Editing a minibinder against a Methanosarcina peptidase C39-like protein

The target, a peptidase C39-like domain-containing protein from Methanosarcina (possibly one domain of it): MKNCPKNNHQSCRFWFCSKLLSVPVYSQATTYYCVPARAAMITAYYKGSSPSQSSIYKTMQGVAPKGIDNSRALLYYKSSNGLNKPNSRSSFNIRYFADIRTQIDNNRPLQSNTATHARVCVGYQDNRYLTSYLRLNDPWPNGHSDWEAFGSESDRIYVKSFNSSFFRCEGYE

The starting minibinder, 65 residues long: MIKVTIEKKSKNSLLVTATDENGVTTKANFKVIKKDGYIALWLVEGIDSDDYAEKVAIIIAEKLR

Here is the predicted structure of the unmutated complex.
């Protein structure tokens, strides 16, 4: 729970924090490109542009018309032939909203997966009294970005080069 | 639908008017930080309900993006 800064200036009853990263929203180029499309969004965030989704599909060793699973996405994020974020990892520990906040506060978008659907998490809204929300870019059927209540994830893919302890929302005055 | 109007801005403070679904109008003072895609809001005064204050803050954040 986030506490109002007590010192110095004034008391306050309520704390609200939100952060969004400037990750582009792309539509899937074809029906089986949900994995390359999400990878393209994350690549564009870090590099300013992305290879085509078909090029990423080939880098992931895709065989048309088959989709690509998240284990291939993770290898792309880690690989020097891909995004070169070698400390990227899958996580099934999805209990804590604060883990999302930590990634976004460190300017790192991530994959946020439910049992049936993968999305790119590009932001958060950390509410004290209401449900907290994730900002999710989804490439299918047309690229869009929406707020979704925290609580439906089954796993995540963190995309990162190294750890950071920066926590803007918890330490800000 | 809750309607929020930002009446006055300064560097890190906002005066807002919020009108609830019943037409009841409340003025509130918020402290705000906005930087690098980050928005943080604190209620200084004007709204008694924490849930209502949070709904108002969400609308303020949308207007400030």
């Amino acid at each position: 729970m986030k506490n109002c800064p007590k010192n110095n200036h004034q008391s306050c009853r309520f704390w609200f924090c939100s952060k969004l990263l400037s990750v582009p929203v792309y539509s899937q180029a074809t029906t089986y490109y949900c994995v390359p499309a999400r990878a393209a969004m994350i690549t564009a965030y870090y590099k300013g542009s992305s290879p085509s989704q078909s090029s990423i599909y080939k880098t992931m060793q895709g065989v048309a018309p088959k989709g690509i699973d998240n284990s291939r996405a993770l290898l792309y994020y880690k690989s020097s032939n891909g995004l070169n974020k070698p400390n990227s990892r899958s996580s099934f520990n999805i209990r804590y909203f604060a883990d999302i906040r930590t990634q976004i506060d460190n300017n790192r978008p991530l994959q946020s997966n439910t049992a049936t659907h993968a999305r790119v998490c590009v932001g958060y809204q950390d509410n004290r009294y209401l449900t907290s929300y994730l900002r999710l870019n989804d490439p299918w059927p047309n690229g869009h970005s929406d707020w979704e209540a925290f609580g439906s994830e089954s796993d995540r893919i963190y995309v990162k080069s190294f750890n950071s302890s920066f926590f803007r929302c918890e330490g800000y005055e | 639908m809750i309607k929020v109007t930002i009446e006055k801005k300064s560097k890190n403070s906002l005066l807002v008017t919020a009108t609830d679904e019943n037409g009841v109008t409340t003025k509130a003072n918020f402290k705000v930080i906005k930087k690098d895609g980050y928005i943080a809001l604190w209620l200084v005064e004007g709204i008694d309900s924490d849930d209502y204050a949070e709904k108002v803050a969400i609308i303020i954040a949308e207007k400030l993006r």

In the starting complex, the binder's fourth strand paired backbone to backbone with the target strand carrying Phe16 and Ser18. The binder's helix lay across target Phe14 and Phe16 and reached the loop from Arg128 to Leu130. All structures, and the effects of every edit, were predicted by computer rather than measured. Each round edited the best design so far, the incumbent.

Round 1 made L41A and L43I in the pairing strand, where binder Leu41 and Leu43 rested on target Phe16 and Phe14, respectively. Upon these edits, the complex was predicted to form far less readily, and the starting design stayed. No reliable pose emerged. Shortening one leucine and reshaping the other may have spoiled their fit against the rings.

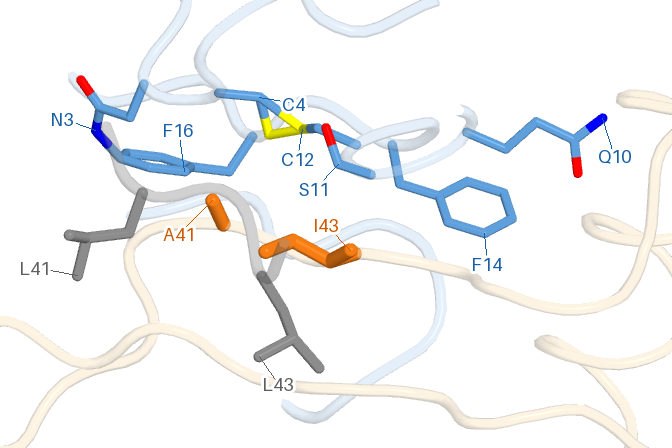
L41A and L43I near target Phe14 and Phe16, with old side chains gray, new ones orange and target residues blue. Throughout, dashed lines are the polar contacts of just the one model drawn; only those that persist from model to model count as bonds in the text.

Round 2 made A40M in the strand and I58M in the helix. Binder Ala40 had only grazed target Phe16 and Cys17, while Ile58 lay against target Phe16 and Gln125. The modelled interface was plausibly far more stable, and this became the incumbent. Met40 reached target Met1 and Cys17, and Met58 met target Phe16 and Tyr133. Long, flexible side chains probably filled the space better, though neither edit was tested alone.

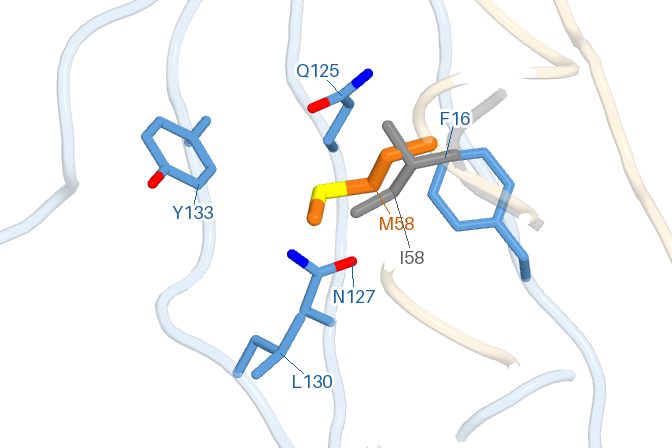
I58M among target Phe16, Gln125 and Tyr133.

Round 3 tried I39F and A61I. Binder Ile39 paired with the backbone of target Ser18, and helix residue Ala61 touched target Phe16. The model indicated impaired binding, so both were dropped. Phe39 kept the pairing, but Ile61 sat against target Ser18 and Gln125 instead. Its extra bulk may have nudged the helix.

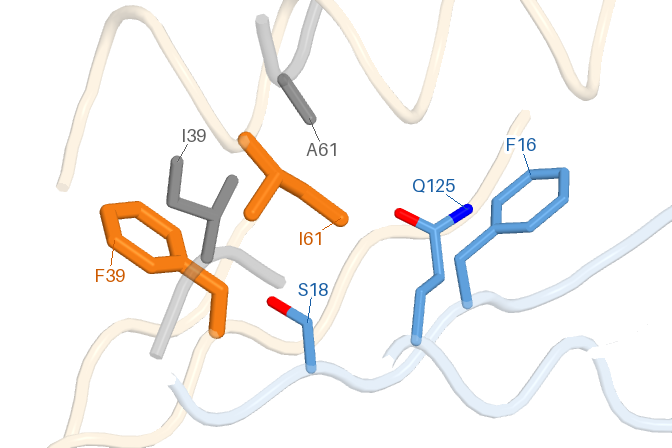
I39F and A61I with target Phe16, Ser18 and Gln125.

Round 4 combined V44L and D50E. Binder Val44, in a loop, had no lasting contact, while Asp50, in the helix, formed a salt bridge with target Arg13 and a hydrogen bond with Tyr129. Predicted recognition of the target about equalled that of the incumbent, which stayed. Leu44 found no partner, and Glu50 simply leaned on target Tyr129, suggesting that the aspartate's polar contacts were dispensable.

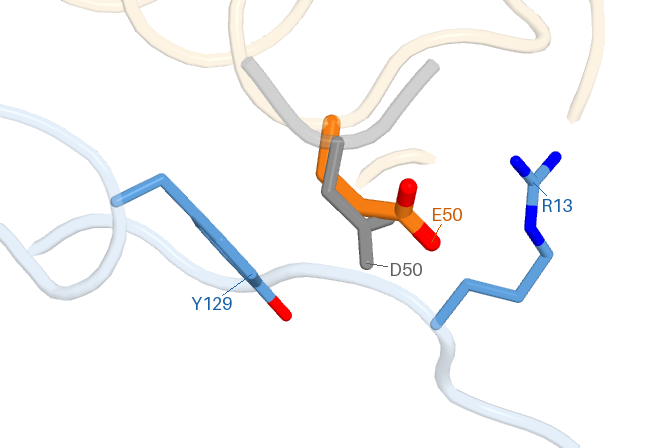
D50E beside target Arg13 and Tyr129.

Round 5 made Y38H and E54Y. Binder Tyr38, in the strand, touched target Cys17 and Lys19 and hydrogen-bonded to Asp105. Binder Glu54, in the helix, bonded to the target backbone from Arg128 to Leu130. The complex was expected to form far less readily, and the pair was discarded. There was no dependable pose to inspect, but lost hydrogen bonds or crowding at position 54 could be responsible.

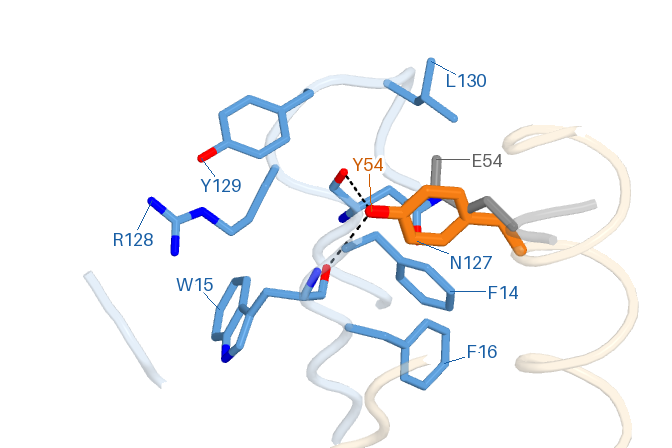
E54Y near target Phe14, Asn127, Tyr129 and Leu130.

Round 6 repeated V44L and D50E and added E54G, removing the binder side chain that held the target loop. The computed interface was plausibly more stable, and all three edits were carried forward. The pose shifted: Leu44 reached target Cys12, Gly54's backbone bonded to target Gln125, and Glu50 lay across target Phe14, Phe16 and Leu130 with a salt bridge to Arg128. Comparison with round 4 points to the glycine, which probably made room for Glu50 to settle there.

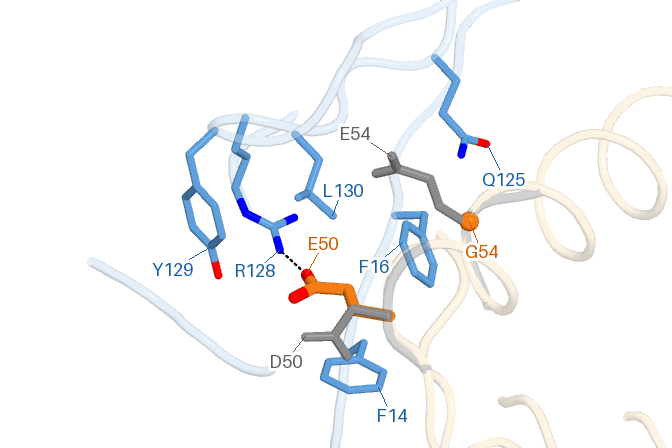
E54G and D50E, with the old binder laid onto the new pose, near target Phe16, Gln125 and Arg128.

Round 7 tried K31R, Y38A and S49L. Binder Lys31 touched target His9, Tyr38 bonded to target Asp105, and Ser49 brushed target Phe14. The model pointed to weaker binding, and the incumbent stood. In a shifted pose, Arg31 and Leu49 had little or no contact, Ala38 touched target Lys19 and Phe167, and binder Glu50 lost its salt bridge. Removing the tyrosine may have loosened an anchor.

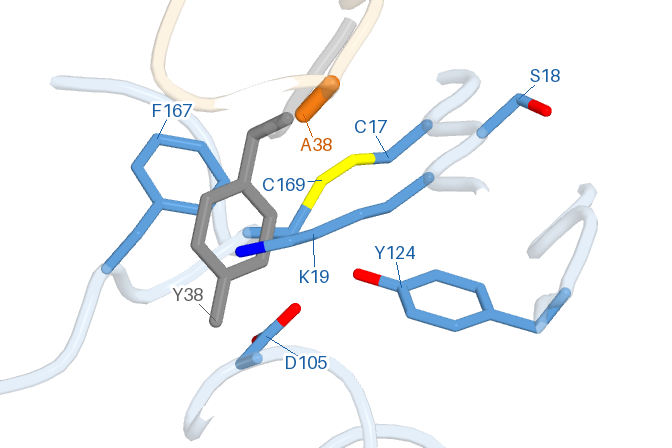
Y38A with target Lys19, Asp105 and Phe167.

Round 8 made L44T and G54H, changing the binder residues that met target Cys12 and Gln125. Predicted recognition was far poorer than the incumbent's, so neither was kept. Thr44 lost its contact. His54 pressed on target Phe16, Asn127 and Leu130, while binder Glu50 lost target Phe16 and Arg128. The ring probably occupied space that the glutamate needed.

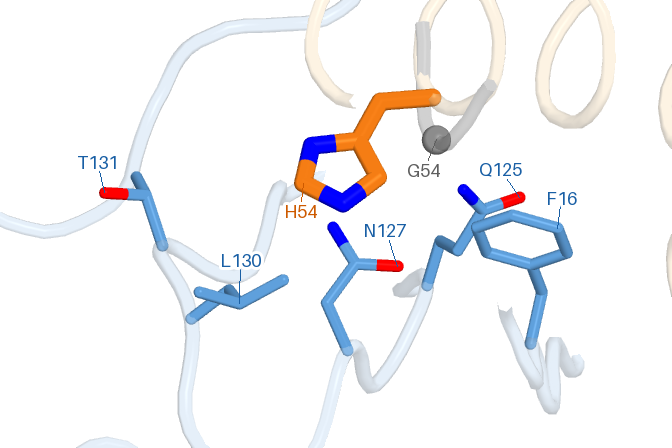
G54H among target Phe16, Asn127 and Leu130.

Round 9 put Y38F, I39L and L43Y into the binder's strand. Tyr38 bonded to target Asp105, Ile39 paired with target Ser18, and Leu43 paired with target Arg13 and Phe14. In the prediction, the complex formed far less readily, and the set was dropped. Leu39 stayed paired, but Phe38 lacked the hydroxyl for its hydrogen bond, and Tyr43 leaned on target Arg13 without pairing. Either loss could have mattered.

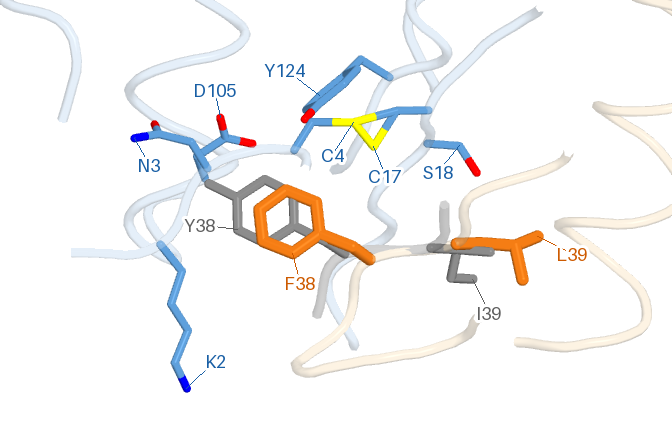
Y38F and I39L near target Cys17, Ser18 and Asp105.

Round 10 tried I47V and D48W in a binder loop that held target Arg13 through Ile47's backbone and Asp48's charge. The modelled interface was plausibly about as stable as before, leaving the incumbent in place. The salt bridge vanished, but the backbones of binder Gly46 and Trp48 bonded to the same arginine, perhaps compensating.

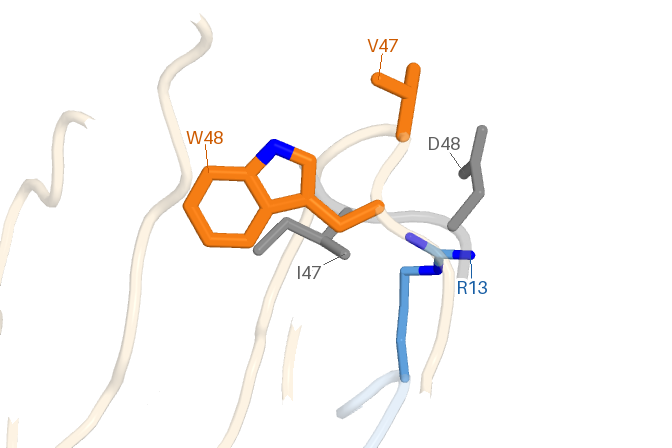
D48W and I47V beside target Arg13.

Round 11 made V24K and F30W in the binder's third strand, where neither old residue had a consistent target contact. The model reported improved binding, giving a new incumbent. Lys24 still had no partner, but Trp30 reached target Phe16, and binder Asp36 gained a backbone hydrogen bond to target Lys19. The larger ring is a plausible cause, although the edits were not separated.

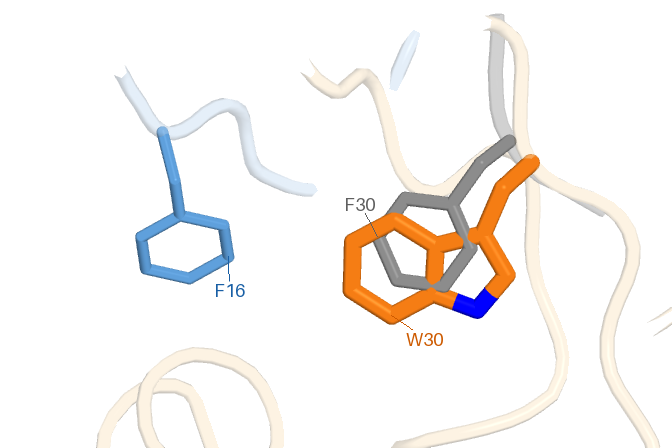
F30W beside target Phe16.

Round 12 combined D36Q and E50S. Binder Asp36 bonded to target Lys19, while Glu50 spanned both target phenylalanines and the Arg128 loop. Recognition was predicted to be poorer than the incumbent's, and both were set aside. Gln36 touched target Phe167, and Ser50 retained only target Phe14. Short, neutral serine presumably could not replace the glutamate's reach and charge.

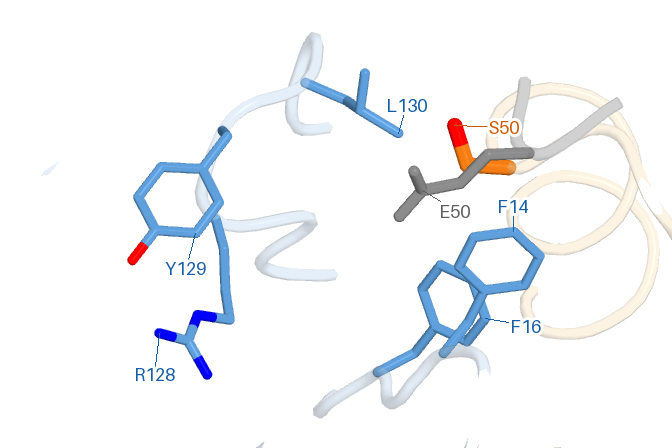
E50S with target Phe14, Phe16 and Arg128.

Round 13 tried I39T and G54E, at binder positions whose backbones bonded to target Ser18 and Gln125. The computed complex formed far less readily, so the incumbent remained. Both bonds survived, and Glu54 added contacts with target Phe16, Asn127 and Leu130. Yet binder Glu50 lost target Phe16 and Arg128, as in round 8, again suggesting competition for space.

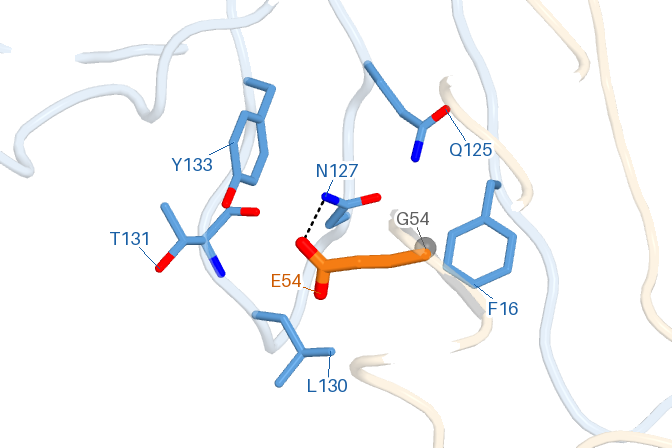
G54E among target Phe16, Gln125, Asn127 and Leu130.

Round 14 made K31R, K35R and A53E. Binder Lys31 touched target His9, Lys35 had no regular partner, and Ala53 sat on target Phe16. The predicted interface was plausibly far less stable, and the edits were discarded. Neither new arginine engaged the target. Glu53 formed a salt bridge with target Arg13, the pose moved, and binder Trp30 lost its contact. A charge probably suited this aromatic patch poorly.

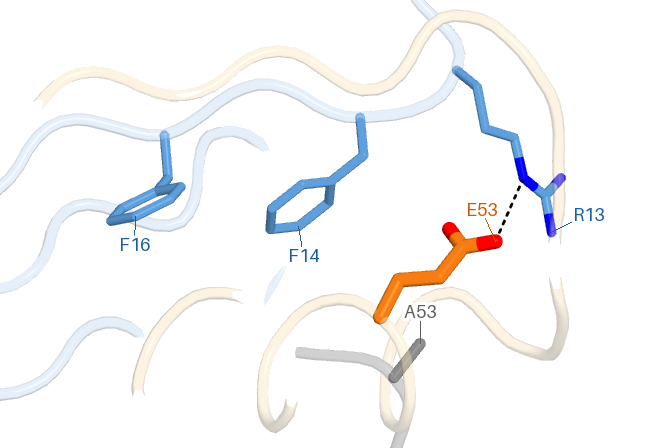
A53E near target Arg13, Phe14 and Phe16.

Round 15 combined I39L, M58F and R65T. Binder Ile39 paired with target Ser18, Met58 nestled among target Gln125, Tyr133 and Trp147, and Arg65 held target Leu20 and Leu21. The model gave greatly impaired binding, and nothing was kept. In an altered pose, Leu39 added target Phe16, Phe58 met target Asn127 and Tyr133, and Thr65 lost contact. A rigid ring may fit less well than methionine, though the other edits could also have contributed.

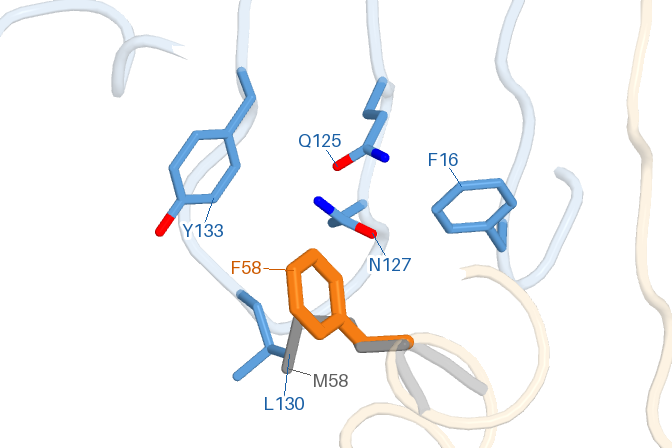
M58F, with the old binder laid onto the new pose, near target Gln125, Asn127 and Tyr133.

Round 16 tried D51E, A61E and R65K. Binder Asp51 skimmed target Leu130, Ala61 lightly touched target Ser18 and Leu20, and Arg65 held target Leu20 and Leu21. Expected recognition was far poorer than that of the incumbent, which stayed. Glu51 and Lys65 largely kept those contacts, and Glu61 bonded to target Ser18 and Gln125, but binder Glu50 lost its salt bridge. As in round 3, bulk at position 61 may have displaced the helix.

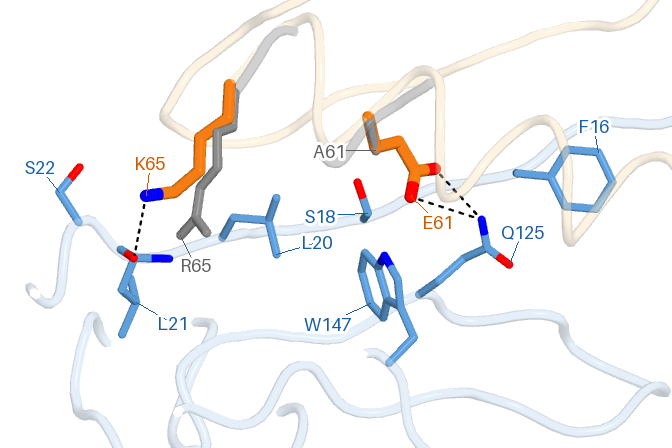
R65K and A61E with target Ser18, Leu20, Leu21 and Gln125.

The best design came from round 11 and carried V24K, F30W, A40M, V44L, D50E, E54G and I58M. It had a confidently modelled interface and was predicted to bind far better than the start.

Its sequence: MIKVTIEKKSKNSLLVTATDENGKTTKANWKVIKKDGYIMLWLLEGIDSEDYAGKVAMIIAEKLR

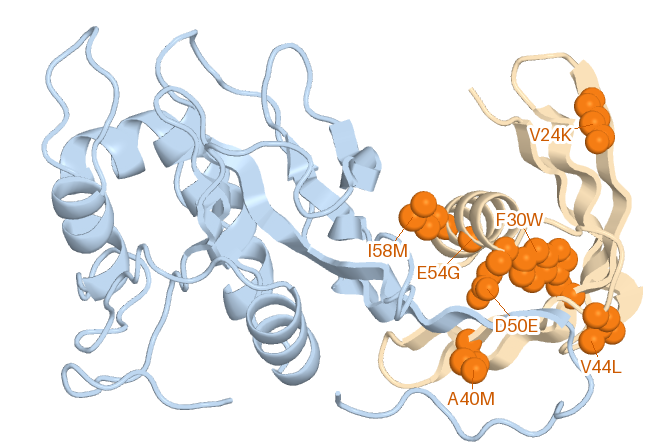
The whole final complex, with the target pale blue, the binder pale orange and side chains that differ from the start as orange spheres.

Against this target, the predictions favor a binder whose residues 37 to 43 pair with the target strand, with Tyr38 bonding to target Asp105 and leucines kept at 41 and 43. They favor nonpolar cover for target Phe14 and Phe16, supplied here by binder Trp30, Leu43, Ala53 and Ala57, along with flexible methionines at 40 and 58. In the helix, they favor Glu50 reaching target Arg128, with glycine at 54 leaving it room.

Most edits came in groups, so individual preferences remain inferences. Still, the predictions argue against larger side chains at binder positions 54 and 61, a charge at 53 and a rigid ring at 58. Such residues often made contacts of their own while established ones elsewhere disappeared.